Scientist: A tryptophan stands out at this largely helical site on a carrier domain-containing protein from Actinomycetes. The binder is a nanobody, numbered sequentially along its chain.

The target: MNSPGPTSPVTGLRDWLRERVAHYAERDPGSIDPAARLTAYGLDSVYALILCGDLEDHTGIVLEPTVVWDHPTIDGLAAHIEGLAARTGSPGDAR

The starting nanobody: QVQLQESGGGLVQAGGSLKLSCTASGLISSLDYMGWFRQIARKKREFVASIRLSTGKINYLDSVKGRFIISRDDAKNTLYLQMNSLKPEDTAVYYCAAFRRPSISGYRKLSVYWGQGTQVTVSS

What surrounds that tryptophan?

Colleague: It is the target's Trp69, and it shares the site with hydrophobic Val46, Leu49 and Ile50, acidic Glu26, Asp54, Glu56 and Asp57, and a helix bearing Arg20, His23 and Tyr24. All structures and binding changes here are model predictions, not laboratory measurements.

Scientist: What happens with R52E in CDR2 and R101T in CDR3?

Colleague: That design ranks lower than the starting baseline. Binder Arg52 forms a salt bridge with target Asp57, while binder Arg101 pairs with target Asp54 and Asp57. The variant has no reliable pose, but glutamate could be repelled by this acidic patch.

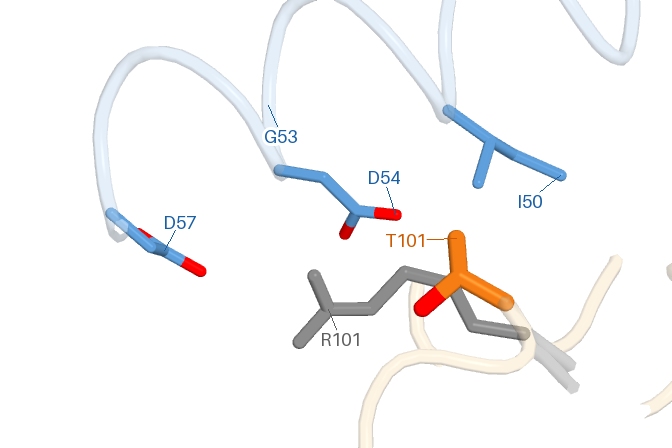
R101T laid onto the earlier pose, with the old side chain gray, the new one orange, and target Ile50, Asp54 and Asp57 blue. Dashes in these pictures mark polar contacts in a single prediction; the text counts only contacts that most of the models share.

Scientist: And S50T in CDR2 with S103R in CDR3?

Colleague: The pair is predicted to be harmless, and the baseline stays. Binder Thr50 grazes target Leu49 just as serine does. Position 103 still hydrogen-bonds to target His23 through its backbone, which probably explains why a much larger side chain is tolerated.

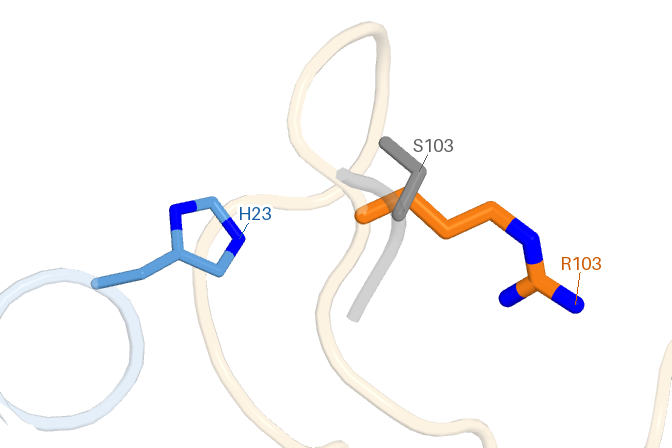
S103R beside target His23.

Scientist: How about Y33L in CDR1 with G106N in CDR3?

Colleague: Predicted affinity is lower. In the baseline, binder Tyr33 rests against target Ile50, and binder Gly106 brushes target His23. Leucine may be a poor substitute for the broad ring, though without a dependable pose either substitution could be responsible.

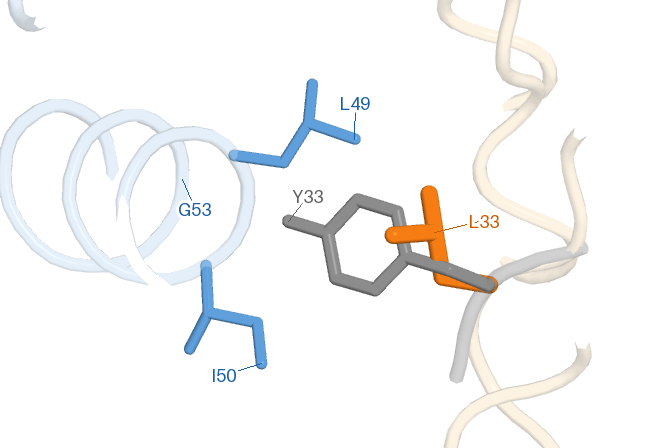
Y33L laid onto the earlier pose near target Leu49, Ile50 and Gly53.

Scientist: What about tyrosines in CDR2 and CDR3, R52Y and P102Y?

Colleague: This design is predicted to bind more weakly, and its placement is uncertain. Tyrosine cannot reproduce binder Arg52's charge pairing with target Asp57. Replacing binder Pro102, which lies against target Tyr24, may also loosen the loop.

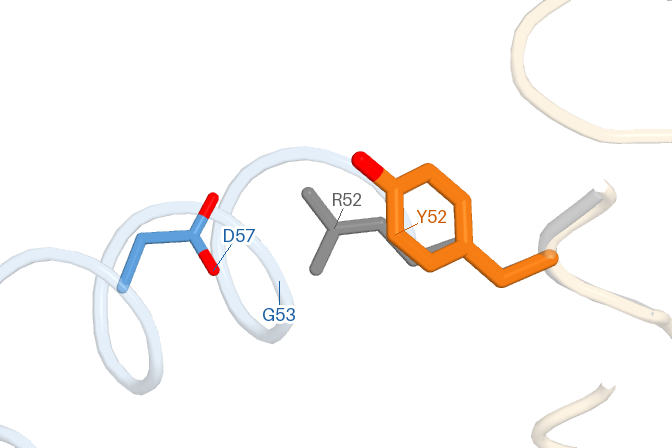
R52Y laid onto the earlier pose near target Gly53 and Asp57.

Scientist: What do N59G in CDR2 and I104L in CDR3 do?

Colleague: The modelled interface improves, and both enter the baseline. Binder Asn59 packs against target Pro65, whereas glycine only skims it. Binder Leu104 trades isoleucine's packing on target Arg20 for light contact with Arg20 and His23. Meanwhile, binder Leu110 gains contact with target Val46. Less bulk at 59 might let the nanobody settle differently, but the contacts do not single out a cause.

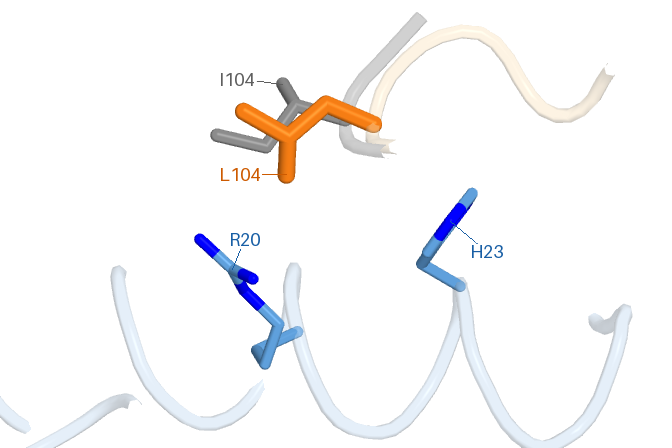
I104L beside target Arg20 and His23.

Scientist: Suppose G59N restores that asparagine, alongside F99W and V112L in CDR3?

Colleague: The combination is predicted to be harmful. Binder Phe99 sits on target Val46 and Leu49, and binder Val112 also meets Val46. Tryptophan could crowd this hydrophobic patch, or losing glycine could matter. No trustworthy pose emerges to distinguish these possibilities.

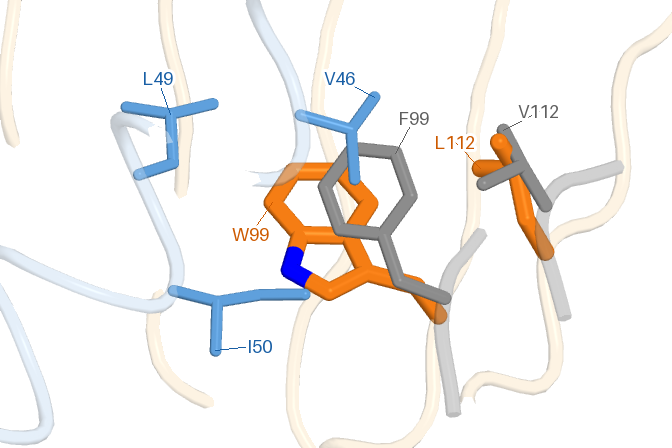
F99W and V112L near target Val46, Leu49 and Ile50.

Scientist: And Y33R in CDR1, with R101V and L104I in CDR3?

Colleague: It ranks lower. Binder Arg33 packs on target Leu49 instead of Ile50. Binder Val101 only grazes target Ile50 and Asp54, without arginine's salt bridges, and binder Ile104 has no stable contact. The binder's Pro102 and Ser103 also let go of target Tyr24 and His23, suggesting that CDR3 pulls away from that helix despite added packing elsewhere.

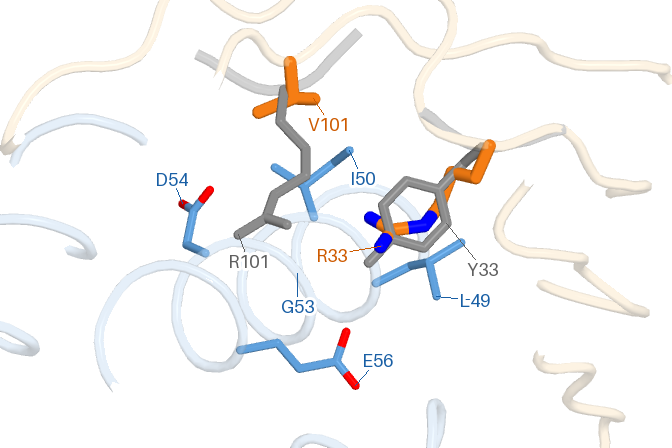
R101V and Y33R near target Leu49, Ile50 and Asp54, with the old binder laid onto the new pose.

Scientist: What comes of T55N in CDR2 with R101A in CDR3?

Colleague: Predicted affinity is higher, so this becomes the baseline. Binder position 55 has no lasting contact before or after. Binder Ala101 keeps the packing on target Ile50 but gives up the salt bridges to Asp54 and Asp57, and binder Val112 loses its packing on target Val46. Those bridges evidently are dispensable in the model. A compact side chain may fit more easily, although an indirect contribution from Asn55 remains possible.

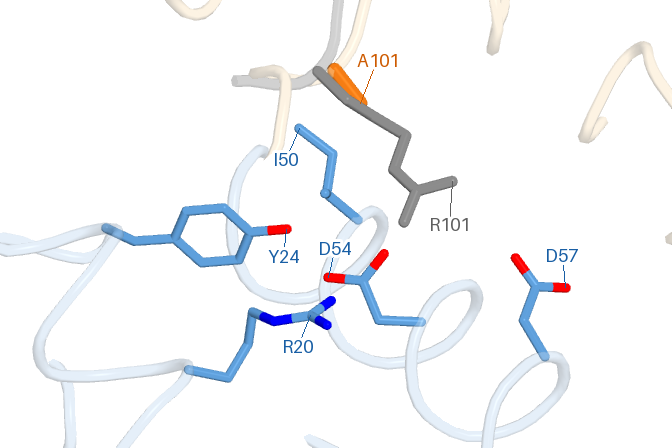
R101A near target Ile50, Asp54 and Asp57.

Scientist: How do L104G and G106I, both in CDR3, fare?

Colleague: The modelled interface deteriorates. Binder Leu104 now packs against target Arg20, and glycine forfeits that contact. Binder Ile106 also loses glycine's light touch on target His23. New packing on target Thr66 and Ile50 apparently does not compensate.

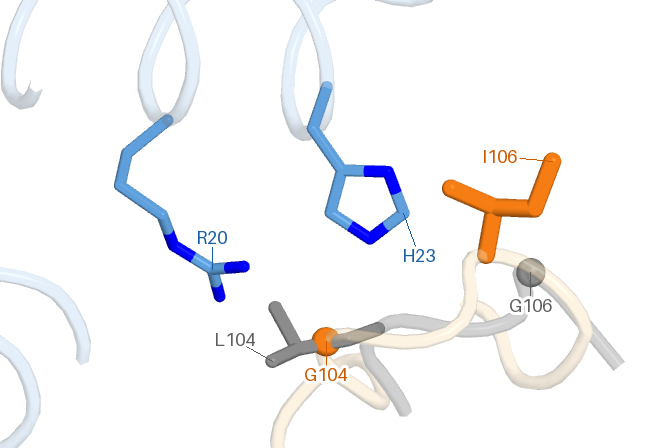
L104G and G106I near target Arg20 and His23.

Scientist: What about Y33F in CDR1 with I58S and G59F in CDR2?

Colleague: That design ranks far lower, with no convincing pose. Phenylalanine keeps the ring that binder Tyr33 lays on target Ile50, but lacks its hydroxyl. Binder Ile58 makes no steady contact, though it may support its own loop, and a ring replacing binder Gly59 could crowd target Pro65.

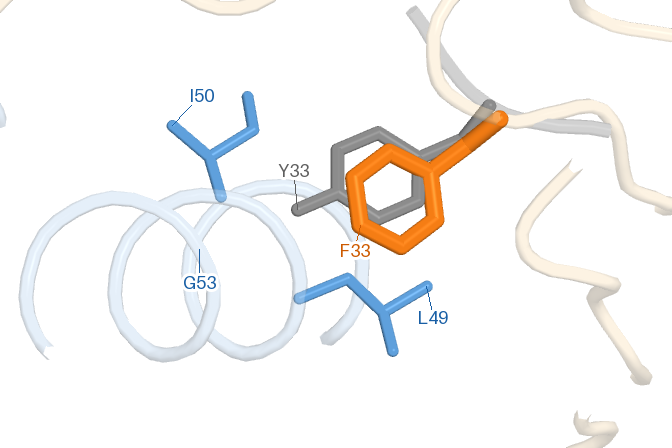
Y33F near target Leu49, Ile50 and Gly53.

Scientist: And Y33F with S50L and G59T in CDR2?

Colleague: Binding is predicted to be much weaker, and again the pose is unresolved. Binder Ser50 and Gly59 lie just within reach of target Leu49 and Pro65, so larger residues may lack room. Y33F is shared with the previous design, but so is the loss of Gly59, which prevents blaming the hydroxyl alone.

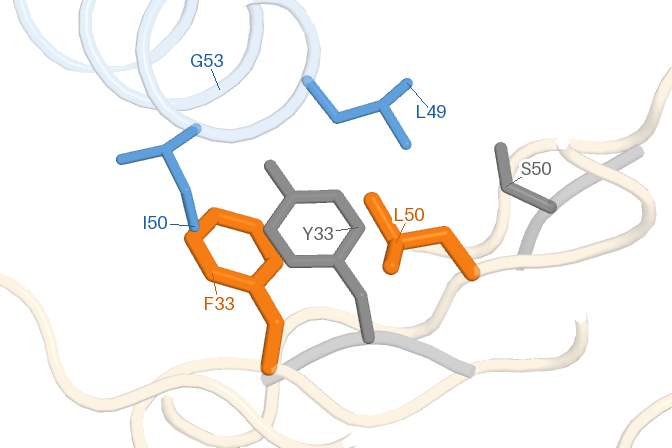
Y33F and S50L near target Leu49, Ile50 and Gly53.

Scientist: What is the effect of F99L and L104D in CDR3?

Colleague: They are predicted to be harmful together. Binder Leu99 retains phenylalanine's contacts with target Val46, Leu49 and Ile50. Binder Asp104, however, loses leucine's packing on target Arg20 and forms no salt bridge in return. Binder Ser103's bond to target His23 disappears too. An opposite charge is apparently not enough here, as arginine also offers a hydrocarbon stem to pack against.

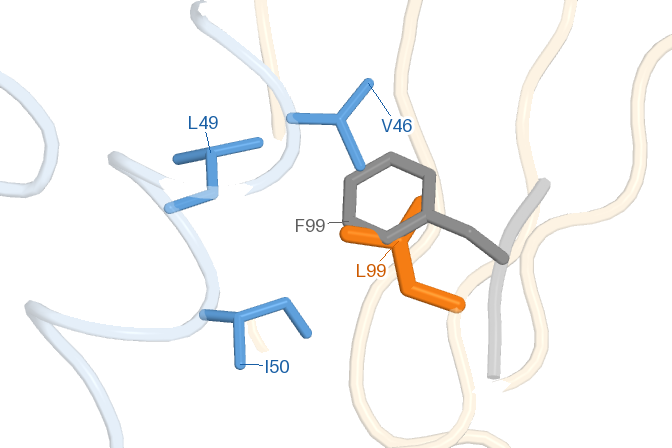
F99L beside target Val46, Leu49 and Ile50.

Scientist: How about I58M in CDR2 with L110I in CDR3?

Colleague: This one ranks lower. Neither residue at binder position 58 holds a target contact. Binder Leu110 covers target Val46 and Tyr47, whereas isoleucine covers Tyr47 and Ile50. Branching nearer the backbone may steer it away from Val46, though methionine could act indirectly.

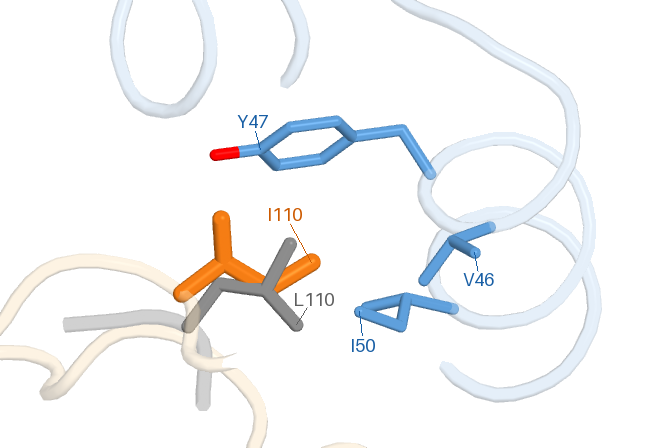
L110I beside target Val46, Tyr47 and Ile50.

Scientist: And the CDR3 neighbours S103P and L104H?

Colleague: The design is predicted to bind more weakly. Binder Pro103 loses the backbone hydrogen bond to target His23, and binder His104 only brushes target Arg20, where leucine packs. Unlike the arginine tolerated at 103, proline restricts the backbone and has no amide hydrogen, which could explain the missing bond.

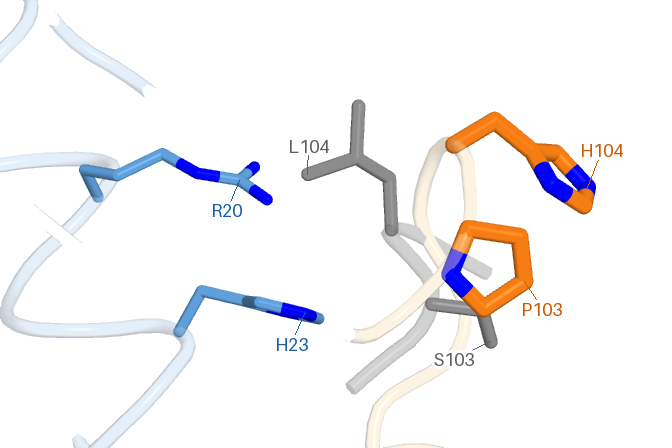
L104H and S103P near target Arg20 and His23.

Scientist: What follows from Y107P, S111E and V112L, all in CDR3?

Colleague: The modelled interface improves greatly, and all three join the baseline. Binder Leu112 packs against target Val46, which valine only grazes. Binder positions 107 and 111 have no steady contact either way, but may reshape the loop. Binder Leu104 gains a backbone hydrogen bond to target Arg20, and binder Lys109 packs on target Glu26, while binder Pro102 leaves target Tyr24. Leucine's longer reach plausibly helps, yet V112L also appears in an earlier, lower-ranking design, so the credit belongs to the combination.

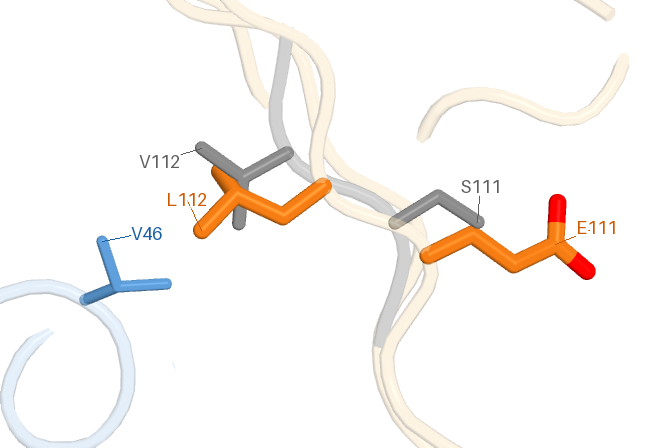
V112L and S111E, with target Val46.

Scientist: What about Y33P, S50D and P102G, one in each CDR?

Colleague: Predicted affinity is far lower, with no credible pose. In this baseline, binder Tyr33 hydrogen-bonds to the backbone of target Leu49, and both it and binder Pro102 pack on target Ile50. The substitutions remove those rings and the hydroxyl, while binder Asp50 would put a charge beside hydrophobic Leu49. Any of these could hurt.

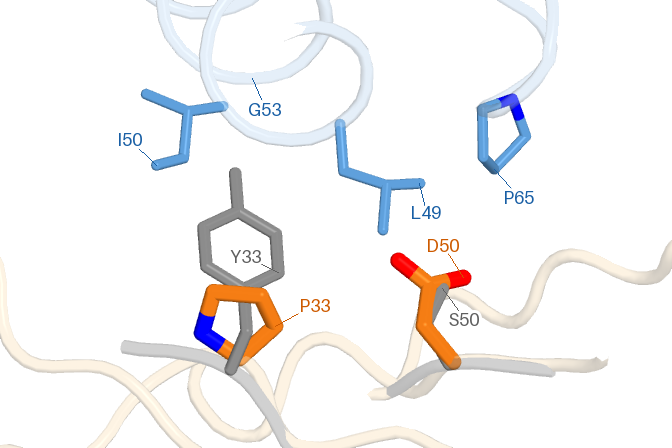
Y33P and S50D laid onto the earlier pose near target Leu49, Ile50 and Pro65.

Scientist: And S50G with I58T in CDR2?

Colleague: It ranks far lower. Binder Gly50 loses serine's faint contact with target Leu49, binder Thr58 skims target Pro65 as isoleucine now does, and binder Pro102 regains target Tyr24. Such small differences do not explain the drop, though both substitutions might weaken CDR2's internal support.

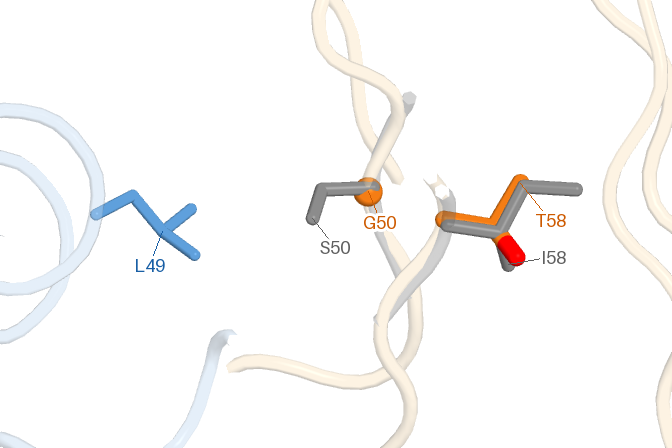
I58T and S50G, with target Leu49.

Scientist: Which design is best overall?

Colleague: The one carrying T55N, N59G, R101A, I104L, Y107P, S111E and V112L. It ranks far higher than the start, and its predicted interface is confident.

Its sequence: QVQLQESGGGLVQAGGSLKLSCTASGLISSLDYMGWFRQIARKKREFVASIRLSNGKIGYLDSVKGRFIISRDDAKNTLYLQMNSLKPEDTAVYYCAAFRAPSLSGPRKLELYWGQGTQVTVSS

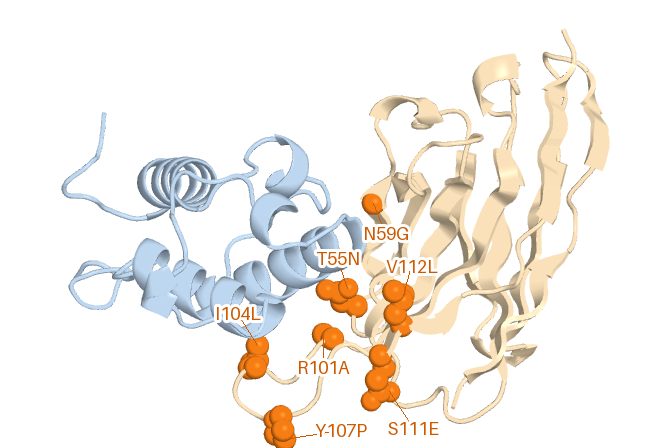
The final complex, with the target pale blue, the binder pale orange and side chains that differ from the start as orange spheres.

Scientist: So what does this target want from a binder?

Colleague: The predictions favor hydrophobic cover for target Val46, Tyr47, Leu49 and Ile50, supplied by the binder's Tyr33, Phe37, Phe99, Ala101, Pro102, Leu110 and Leu112, with framework Phe47 against target Leu49, Thr66 and Trp69. Tyrosine at 33 also supplies a hydrogen bond. Positive side chains suit the acidic residues: binder Arg52, Lys57 and Lys109 pair with target Asp57, Glu56 and Glu26, respectively, although position 101 needs no charge. Binder Ser103 and Leu104 hold target His23 and Arg20 through backbone hydrogen bonds.

Because the substitutions come in groups, the cautions are tentative. The predictions favor keeping the binder's Tyr33, Arg52, Ile58, Gly59 and Leu104, with serine or threonine at 50, and avoiding acidic residues at 50, 52 or 104, tryptophan at 99 and proline at 103.